# Side-chain swaps in a nanobody against an HPt domain

A tyrosine stands out on the helical face of the target, an HPt domain-containing protein from Flavobacteriaceae, with two phenylalanines and a proline for neighbours. All structures and outcomes here are model predictions, untested by experiment.

Target: MDLSFLEKFTGGDPLKMKKYIALYLDTATVLFNSIGEGIAAEDWEKVCANVHSLKPQITYMGLTNLSELLLKIEEKSKVQDTYSINEIFEQALVVHRQSKQVLEGYLET

Starting nanobody: EVQLVESGGGLVQAGGSLRLSCVASGIDISFHIMAWYRQPPGNERDWVATILLGTTDYADSVKGRFTVSRDNAKNTLYLQMNSLEPEDTATYYCWDGFSQIWGQGTLVTVSS

Here is the predicted structure of the unmutated complex.
């Protein structure tokens, strides 16, 4: 996780940093749930749309591993590889939970 | 191939209003951090407003007078400028925070 983009964008203002981190946490939770629902329903168009929406948010937080996992989900959705997508999504959820803990810690500082 | 094109600038009297547009092509800006900046004559480029999803933020000098918004169907960013003052005279630039690309700018001149 690399907050350097967000620090540059906000001028290092702690209140602005917290504002955008809180927005990310709320947005990411909704979009991860929607991606999971789309995978379960094999609605690959919705999976790709939600990944497309989530990728910029992850980029602003510098979450490179999570960004790579989402790219793989998008690629596998195009070939409808359900097993690989489920496996990759479970990995993405682990990374998401770990990053969420760190970002929530930032909000308490 | 990625472009941001501003429009809507012009000459307006103090107290007037203008709406600026920034049309994006070659990239979908719906989920990007987008911002307006302005450069007054002979000065540095100053931040004006930011939008990310539905969340907005404004420079103190424009709060209550300017509104940033977005129409995702048209891939377009807007800046509604009300109660314009001569100090608002500047070239206004659209910026995409994801690709870090600038538009060419549109000139706003506010006369007293």
């Amino acid at each position: 996780m690399d907050l350097s983009f967000l620090e540059k964008f906000t001028g290092g203002d702690p209140l602005k940093m917290k504002k955008y981190i809180a927005l990310y946490l709320d947005t990411a939770t909704v979009l991860f749930n929607s991606i999971g629902e789309g995978i379960a329903a094999e609605d690959w168009e919705k999976v790709c749309a939600n990944v497309h929406s989530l990728k910029p948010q992850i980029t602003y937080m510098g979450l490179t591993n999570l960004s790579e996992l989402l790219l793989k989900i998008e690629e596998k959705s195009k070939v409808q590889d359900t097993y690989s997508i489920n496996e990759i999504f479970e990995q993405a959820l682990v990374v998401h939970r770990q990053s969420k803990q760190v970002l929530e810690g930032y909000l308490e500082t | 191939e990625v472009q941001l094109v501003e429009s809507g600038g012009g000459l307006v009297q103090a107290g007037g209003s203008l709406r600026l547009s920034c049309v994006a092509s070659g990239i979908d800006i719906s989920f990007h951090i987008m911002a307006w900046y302005r450069q007054p004559p002979g000065n540095e480029r100053d931040w004006v407003a930011t939008i990310l999803l539905g969340t907005t933020d404004y420079a103190d000098s424009v709060k209550g007078r300017f509104t940033v918004s977005r129409d995702n169907a048209k891939n377009t960013l807007y800046l509604q400028m009300n109660s314009l003052e001569p100090e608002d005279t500047a070239t206004y630039y659209c910026w995409d925070g994801f690709s870090q690309i600038w538009g060419q700018g549109t000139l706003v001149t506010v006369s007293s």

Numbering is sequential along each chain, not by an antibody scheme. That tyrosine is the target's Tyr60, met by Ile33 in the binder's CDR1 loop and Phe98 in CDR3, while CDR2 lies along the target's Lys16 to Thr27. Every swap is in the binder, and each variant is built on and compared with the reference, the best design so far.

## Leu52Ser/Leu53Ile

What happens when neighbouring CDR2 leucines become serine and isoleucine?

Result: The modelled interface deteriorates sharply. In the reference, Leu52 rests against the target's Tyr20 and Leu23, and Leu53 against Leu23 and Thr27. The variant cannot be placed reliably. Small, polar serine may leave this greasy patch uncovered, but either swap could be responsible.

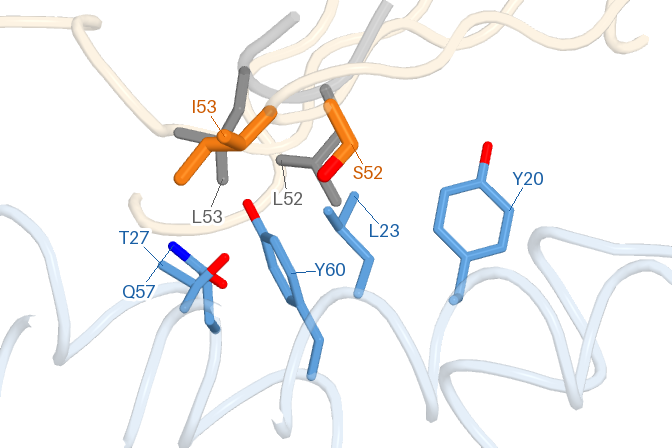
Leu52Ser/Leu53Ile near target Tyr20, Leu23 and Thr27, with old side chains gray, new ones orange and target residues blue. In every panel, a dashed line is a polar contact in that particular model; the text goes by what most predictions agree on, which may be fewer bonds.

## Leu53Gly/Ser99Asn

How does glycine in CDR2 fare alongside asparagine in CDR3?

Result: The modelled interface is far poorer, with no dependable binding arrangement. Glycine removes the side chain that covers the target's Leu23 and Thr27. Ser99 has no lasting target contact, so position 53 is the likelier cause.

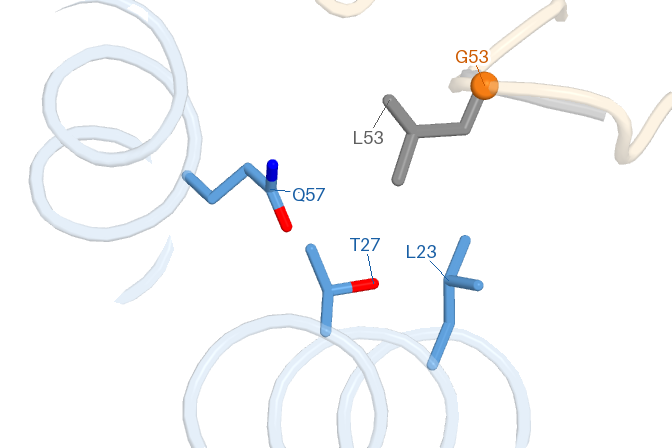
Leu53Gly beside target Leu23, Thr27 and Gln57.

## Phe98Tyr

What does a hydroxyl on this CDR3 ring do?

Result: The modelled interface improves, and Tyr98 joins the reference. Both rings lie against the target's Pro56, Thr59 and Tyr60. Tyrosine keeps the flat surface and adds a polar tip, though the unchanged contacts do not explain the gain.

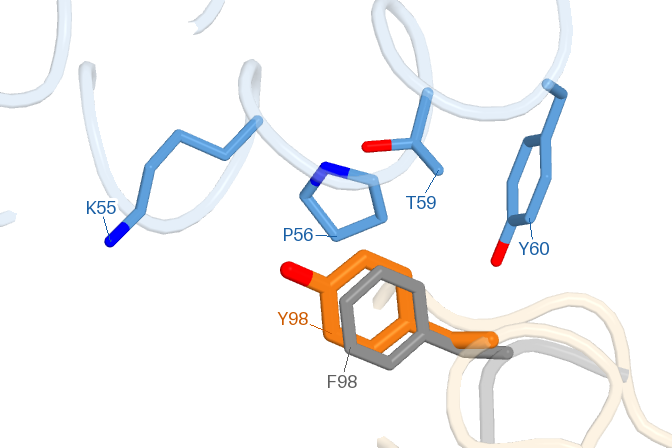
Phe98Tyr among target Lys55, Pro56, Thr59 and Tyr60.

## His32Tyr

How is a larger ring received at CDR1 position 32?

Result: The modelled interface deteriorates. Tyrosine touches the target's Pro56 as histidine does, but the binder's Tyr98 loses Pro56 and Thr59, and Asp28 loses its hydrogen bond to the target's His52. The broader ring may crowd its neighbours.

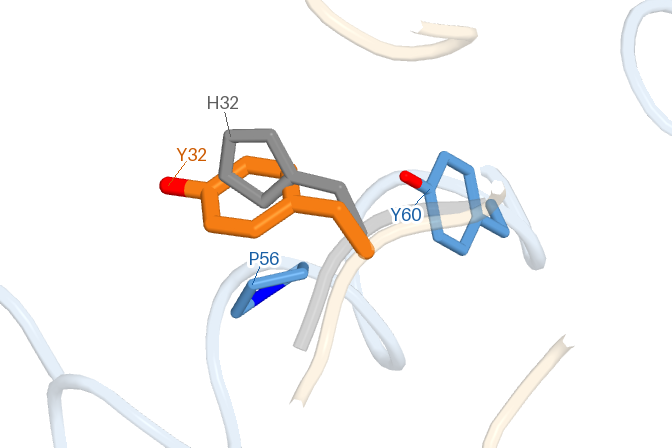
His32Tyr next to target Pro56 and Tyr60.

## Phe31Leu/Leu52Met

What follows from exchanging hydrophobic residues in both CDR1 and CDR2?

Result: A large deterioration leaves the modelled interface undefined. The reference's Phe31 leans on the target's His52 and Ser53 and bonds to Gln57 through its backbone, while Leu52 meets Tyr20 and Leu23. Both replacements remain greasy, so shape may matter at either position.

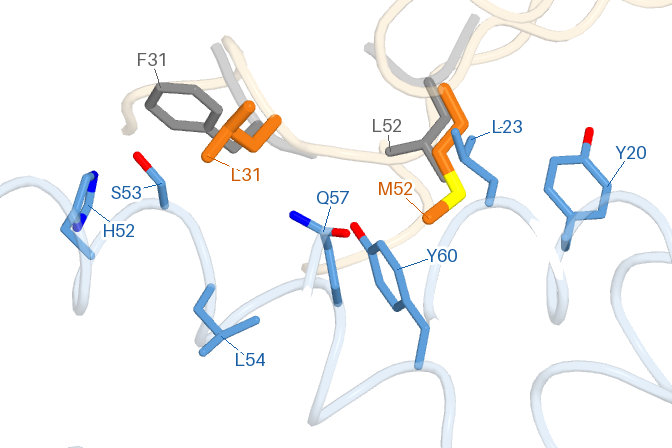
Phe31Leu/Leu52Met with target Tyr20, Leu23, His52, Ser53 and Gln57.

## Phe31Thr

What if position 31 alone becomes small and polar?

Result: The modelled interface worsens. Threonine keeps the contact with the target's Ser53 and the backbone hydrogen bond to Gln57, but loses His52, probably because it is too short.

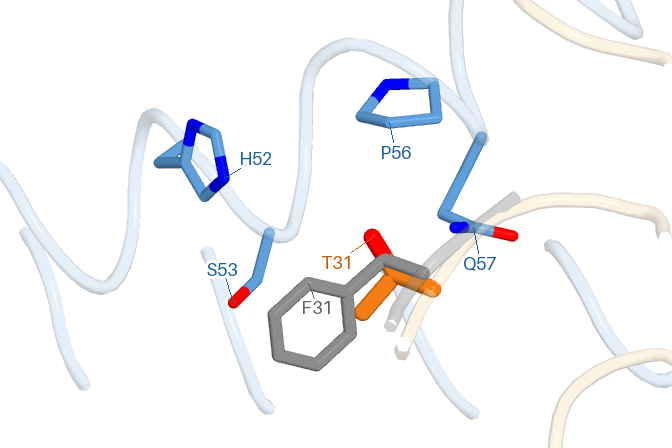
Phe31Thr facing target His52, Ser53, Pro56 and Gln57.

## Leu53Glu

How does a negative charge fare at CDR2 position 53?

Result: The modelled interface deteriorates greatly. Glutamate hydrogen-bonds to the target's Gln57 but gives up leucine's contacts with Leu23 and Thr27. The binder's Phe31 also loses His52, and Ile33 loses Phe5. The polar bond apparently cannot repay the lost hydrophobic cover.

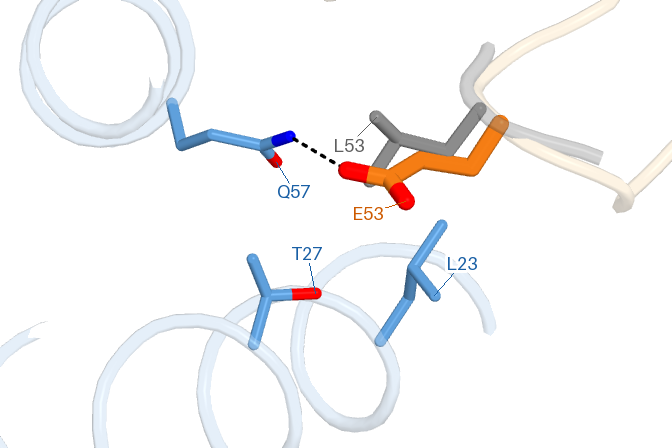
Leu53Glu near target Leu23, Thr27 and Gln57.

## Tyr98Glu

And what about glutamate in place of the CDR3 tyrosine?

Result: Here the modelled interface suffers heavily, and no trustworthy placement emerges. The ring covering the target's Pro56, Thr59 and Tyr60 is gone, and a carboxylate probably suits that largely nonpolar surface poorly.

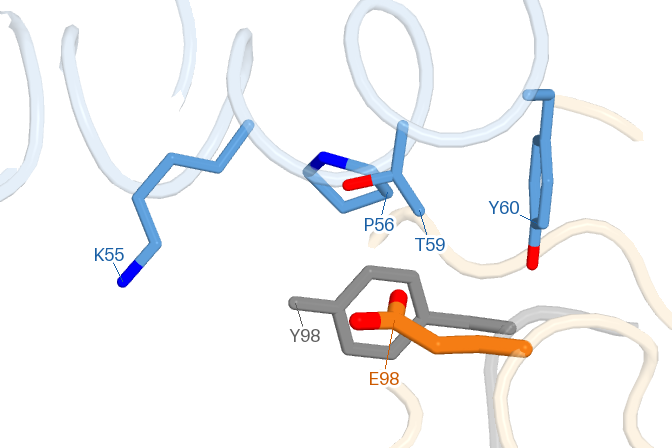
Tyr98Glu among target Lys55, Pro56, Thr59 and Tyr60.

## Ile33Leu

Does moving a side-chain branch in CDR1 matter?

Result: The modelled interface improves, so Leu33 is carried forward. Like isoleucine, leucine touches the target's Phe9 and Tyr60 and bonds to Tyr60 through its backbone, although it loses Phe5. Branching farther from the backbone may fit these rings more comfortably, but the contacts alone do not show why.

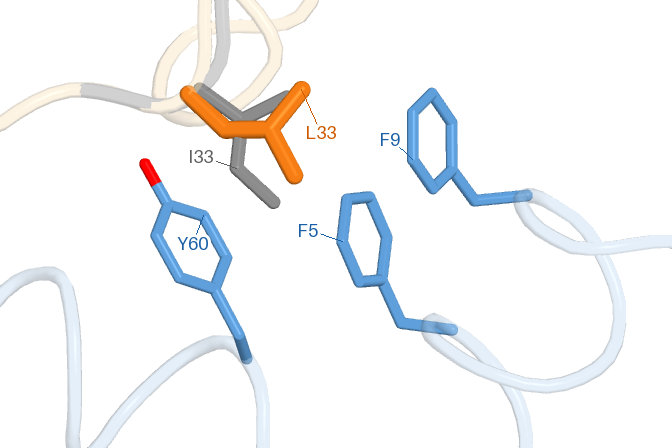
Ile33Leu beside target Phe5, Phe9 and Tyr60.

## Leu33Val/Thr55Tyr

What comes of shrinking position 33 while enlarging position 55 in CDR2?

Result: The modelled interface deteriorates steeply, and the binder's position becomes uncertain. Valine may fall short of the target's Phe9 and Tyr60, or tyrosine may be too bulky where Thr55 only grazes Lys19 and Leu23.

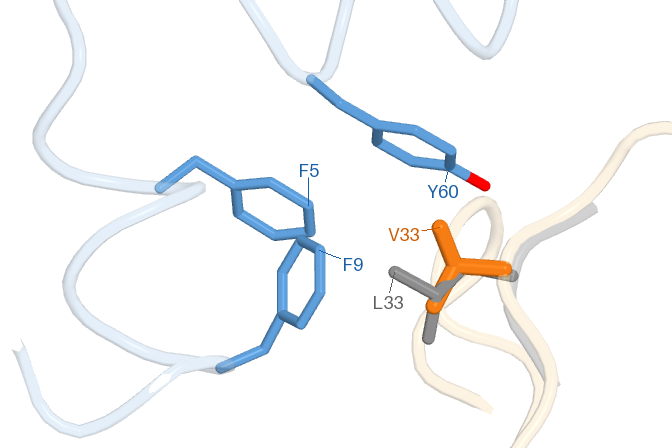
Leu33Val with target Phe5, Phe9 and Tyr60.

## Asp28Glu/Thr50Ile

How does a longer CDR1 acid combine with a greasier CDR2 residue?

Result: The modelled interface declines. Glu28 lacks aspartate's hydrogen bond to the target's His52, while Ile50 keeps threonine's contact with Phe9. The binder's Asp57 switches its salt bridge from Lys16 to Lys19, and Thr55 gains Lys19 and Tyr20, but Phe31 loses His52 and Trp95 loses Phe9. This suggests a shifted binder, attributable to neither swap alone.

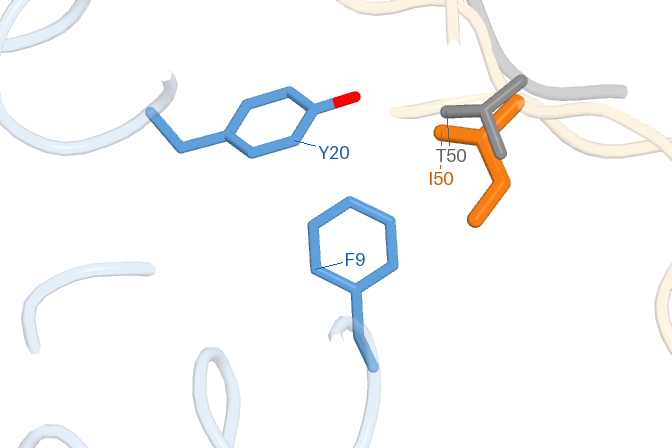
Thr50Ile near target Phe9 and Tyr20.

## Asp28Glu/Phe31Ile

What if the same acid is paired with isoleucine at position 31?

Result: The modelled interface improves, and both swaps enter the reference. This time Glu28 keeps the hydrogen bond to the target's His52. Ile31 retains phenylalanine's contacts with His52, Ser53 and Gln57 and adds Pro56. Its compact, branched shape may suit this spot, though the swaps' contributions cannot be separated.

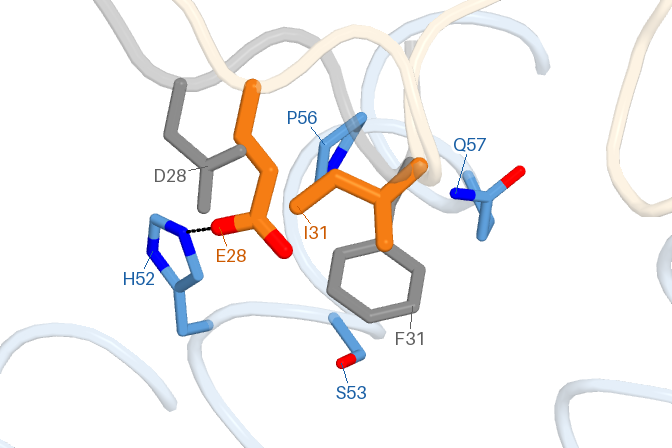
Asp28Glu/Phe31Ile facing target His52, Ser53, Pro56 and Gln57.

## Ile31Asp/Tyr98Ala

What do aspartate in CDR1 and alanine in CDR3 do together?

Result: The modelled interface deteriorates severely, with no credible arrangement. Both swaps remove nonpolar side chains that meet the target's Pro56, probably exposing the surface from His52 to Tyr60.

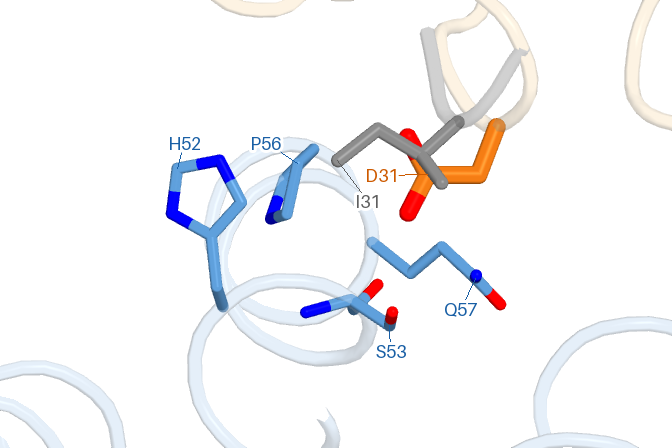
Ile31Asp beside target His52, Ser53, Pro56 and Gln57.

## Tyr98Thr

How does threonine compare with tyrosine at position 98?

Result: The modelled interface is much worse. Threonine touches the target's Pro56 but misses Thr59 and Tyr60. Although the binder's Gln100 gains Phe5, the hydrogen bonds from Glu28 to His52, Ile31 to Gln57 and Leu33 to Tyr60 disappear. The ring seems to help hold CDR1 in position too.

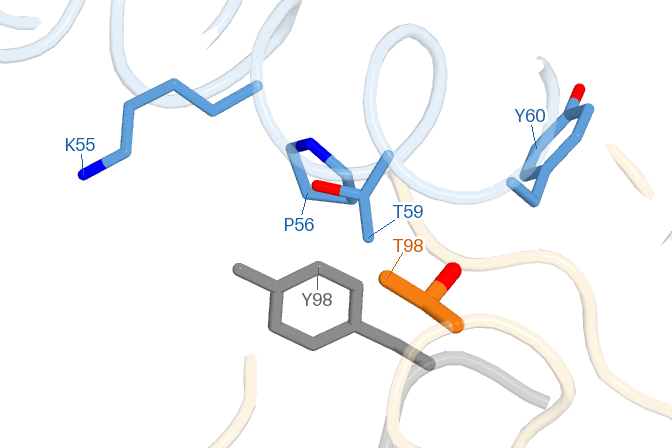
Tyr98Thr among target Lys55, Pro56, Thr59 and Tyr60.

## His32Arg

What does a long, positive side chain do at position 32?

Result: The modelled interface holds roughly steady, and the reference keeps His32. Arginine touches the target's Pro56 just as histidine does. Its flexibility may avoid the crowding suspected with tyrosine.

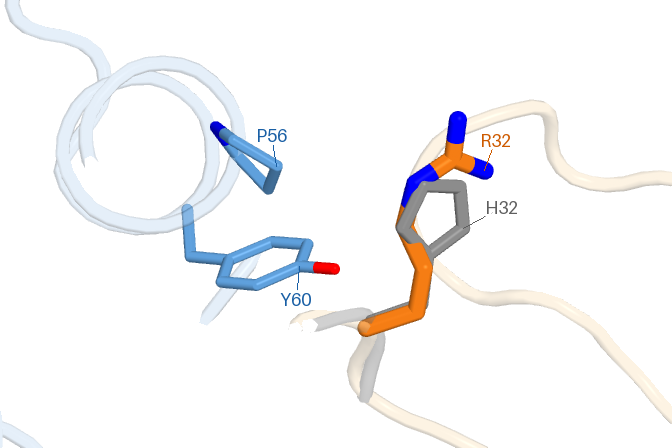
His32Arg next to target Pro56 and Tyr60.

## Tyr58Phe

Does removing this CDR2 hydroxyl make a difference?

Result: Little changes in the modelled interface, and Tyr58 stays. Neither ring makes lasting contact with the target, which probably explains the indifference.

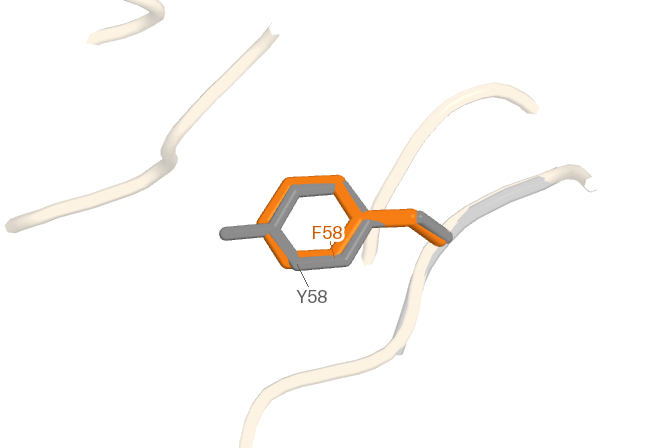
Tyr58Phe, with no target residue close enough to be drawn.

## Gly97Val

What happens when this CDR3 glycine gains a side chain?

Result: The modelled interface deteriorates. Valine presses against the target's Phe5 and Tyr60, which glycine only skims, but the binder's Trp95 loses Phe5. Valine may displace that larger ring or strain the loop.

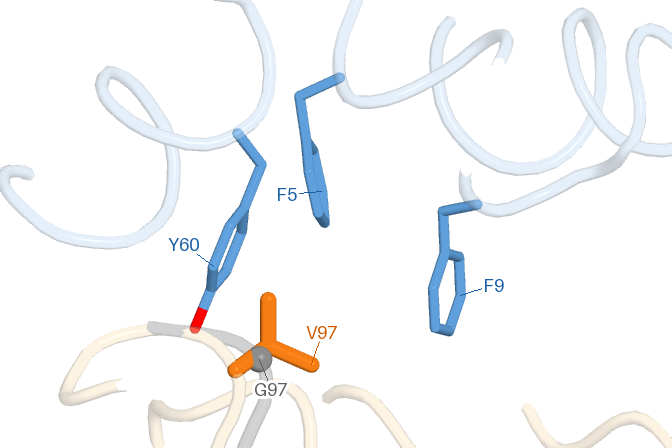
Gly97Val near target Phe5, Phe9 and Tyr60.

## Leu33Ile/Tyr98Ala

How does restoring isoleucine at position 33 combine with alanine at 98?

Result: The modelled interface deteriorates drastically, leaving no reliable placement. Both reference residues touch the target's Tyr60. Earlier designs sit stably with Ile33, so losing the ring over Pro56, Thr59 and Tyr60 is probably the greater harm.

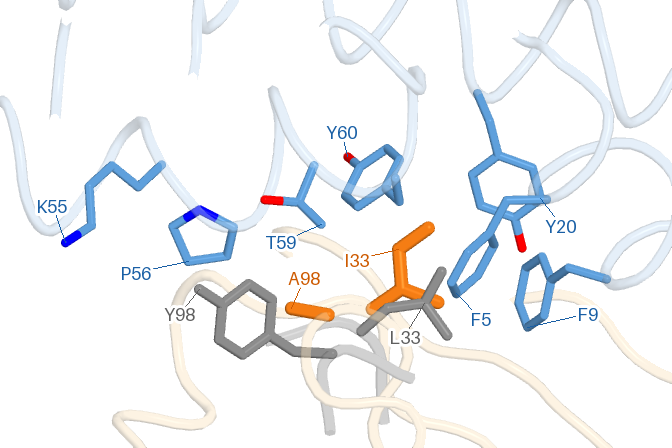
Leu33Ile/Tyr98Ala with target Phe5, Phe9, Pro56, Thr59 and Tyr60.

## What this target wants from a binder

The best design overall carries Asp28Glu/Phe31Ile/Ile33Leu/Phe98Tyr. Its modelled interface is confidently placed and far better than the starting one.

Final nanobody: EVQLVESGGGLVQAGGSLRLSCVASGIEISIHLMAWYRQPPGNERDWVATILLGTTDYADSVKGRFTVSRDNAKNTLYLQMNSLEPEDTATYYCWDGYSQIWGQGTLVTVSS

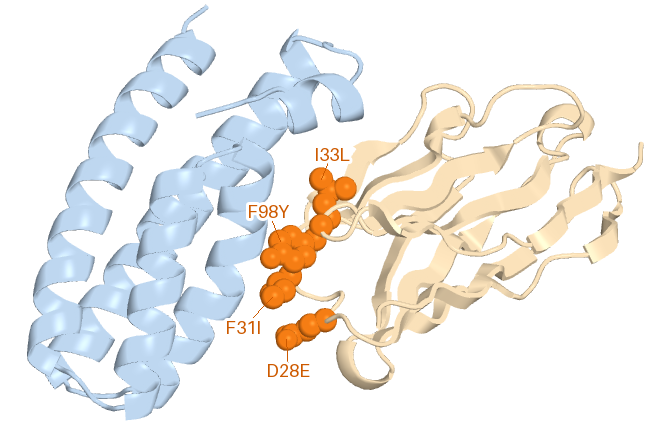
The whole final complex, with the target pale blue, the binder pale orange and side chains that differ from the start as orange spheres.

The predictions favor an aromatic ring at binder position 98, preferably tyrosine, over the target's Pro56, Thr59 and Tyr60. They prefer leucine to isoleucine at 33, against Phe9 and Tyr60, with the binder's Trp95 covering Phe5 and Phe9. Ile31 and Glu28 are favored as a pair around the target's His52.

In CDR2, the predictions favor keeping Leu52 and Leu53 along the target's Tyr20, Leu23 and Thr27, though position 52 is never changed alone. The final model also pairs the binder's Asp57 with the target's Lys16 and Lys19, and preserves backbone hydrogen bonds from binder positions 31, 33 and 56.

The predictions argue against small or acidic residues at binder position 98, glutamate at 53, threonine at 31, tyrosine at 32 and valine at 97. Overall, they favor well-fitting nonpolar side chains in the centre and charges at the rim, and disfavor new contacts that cost existing packing.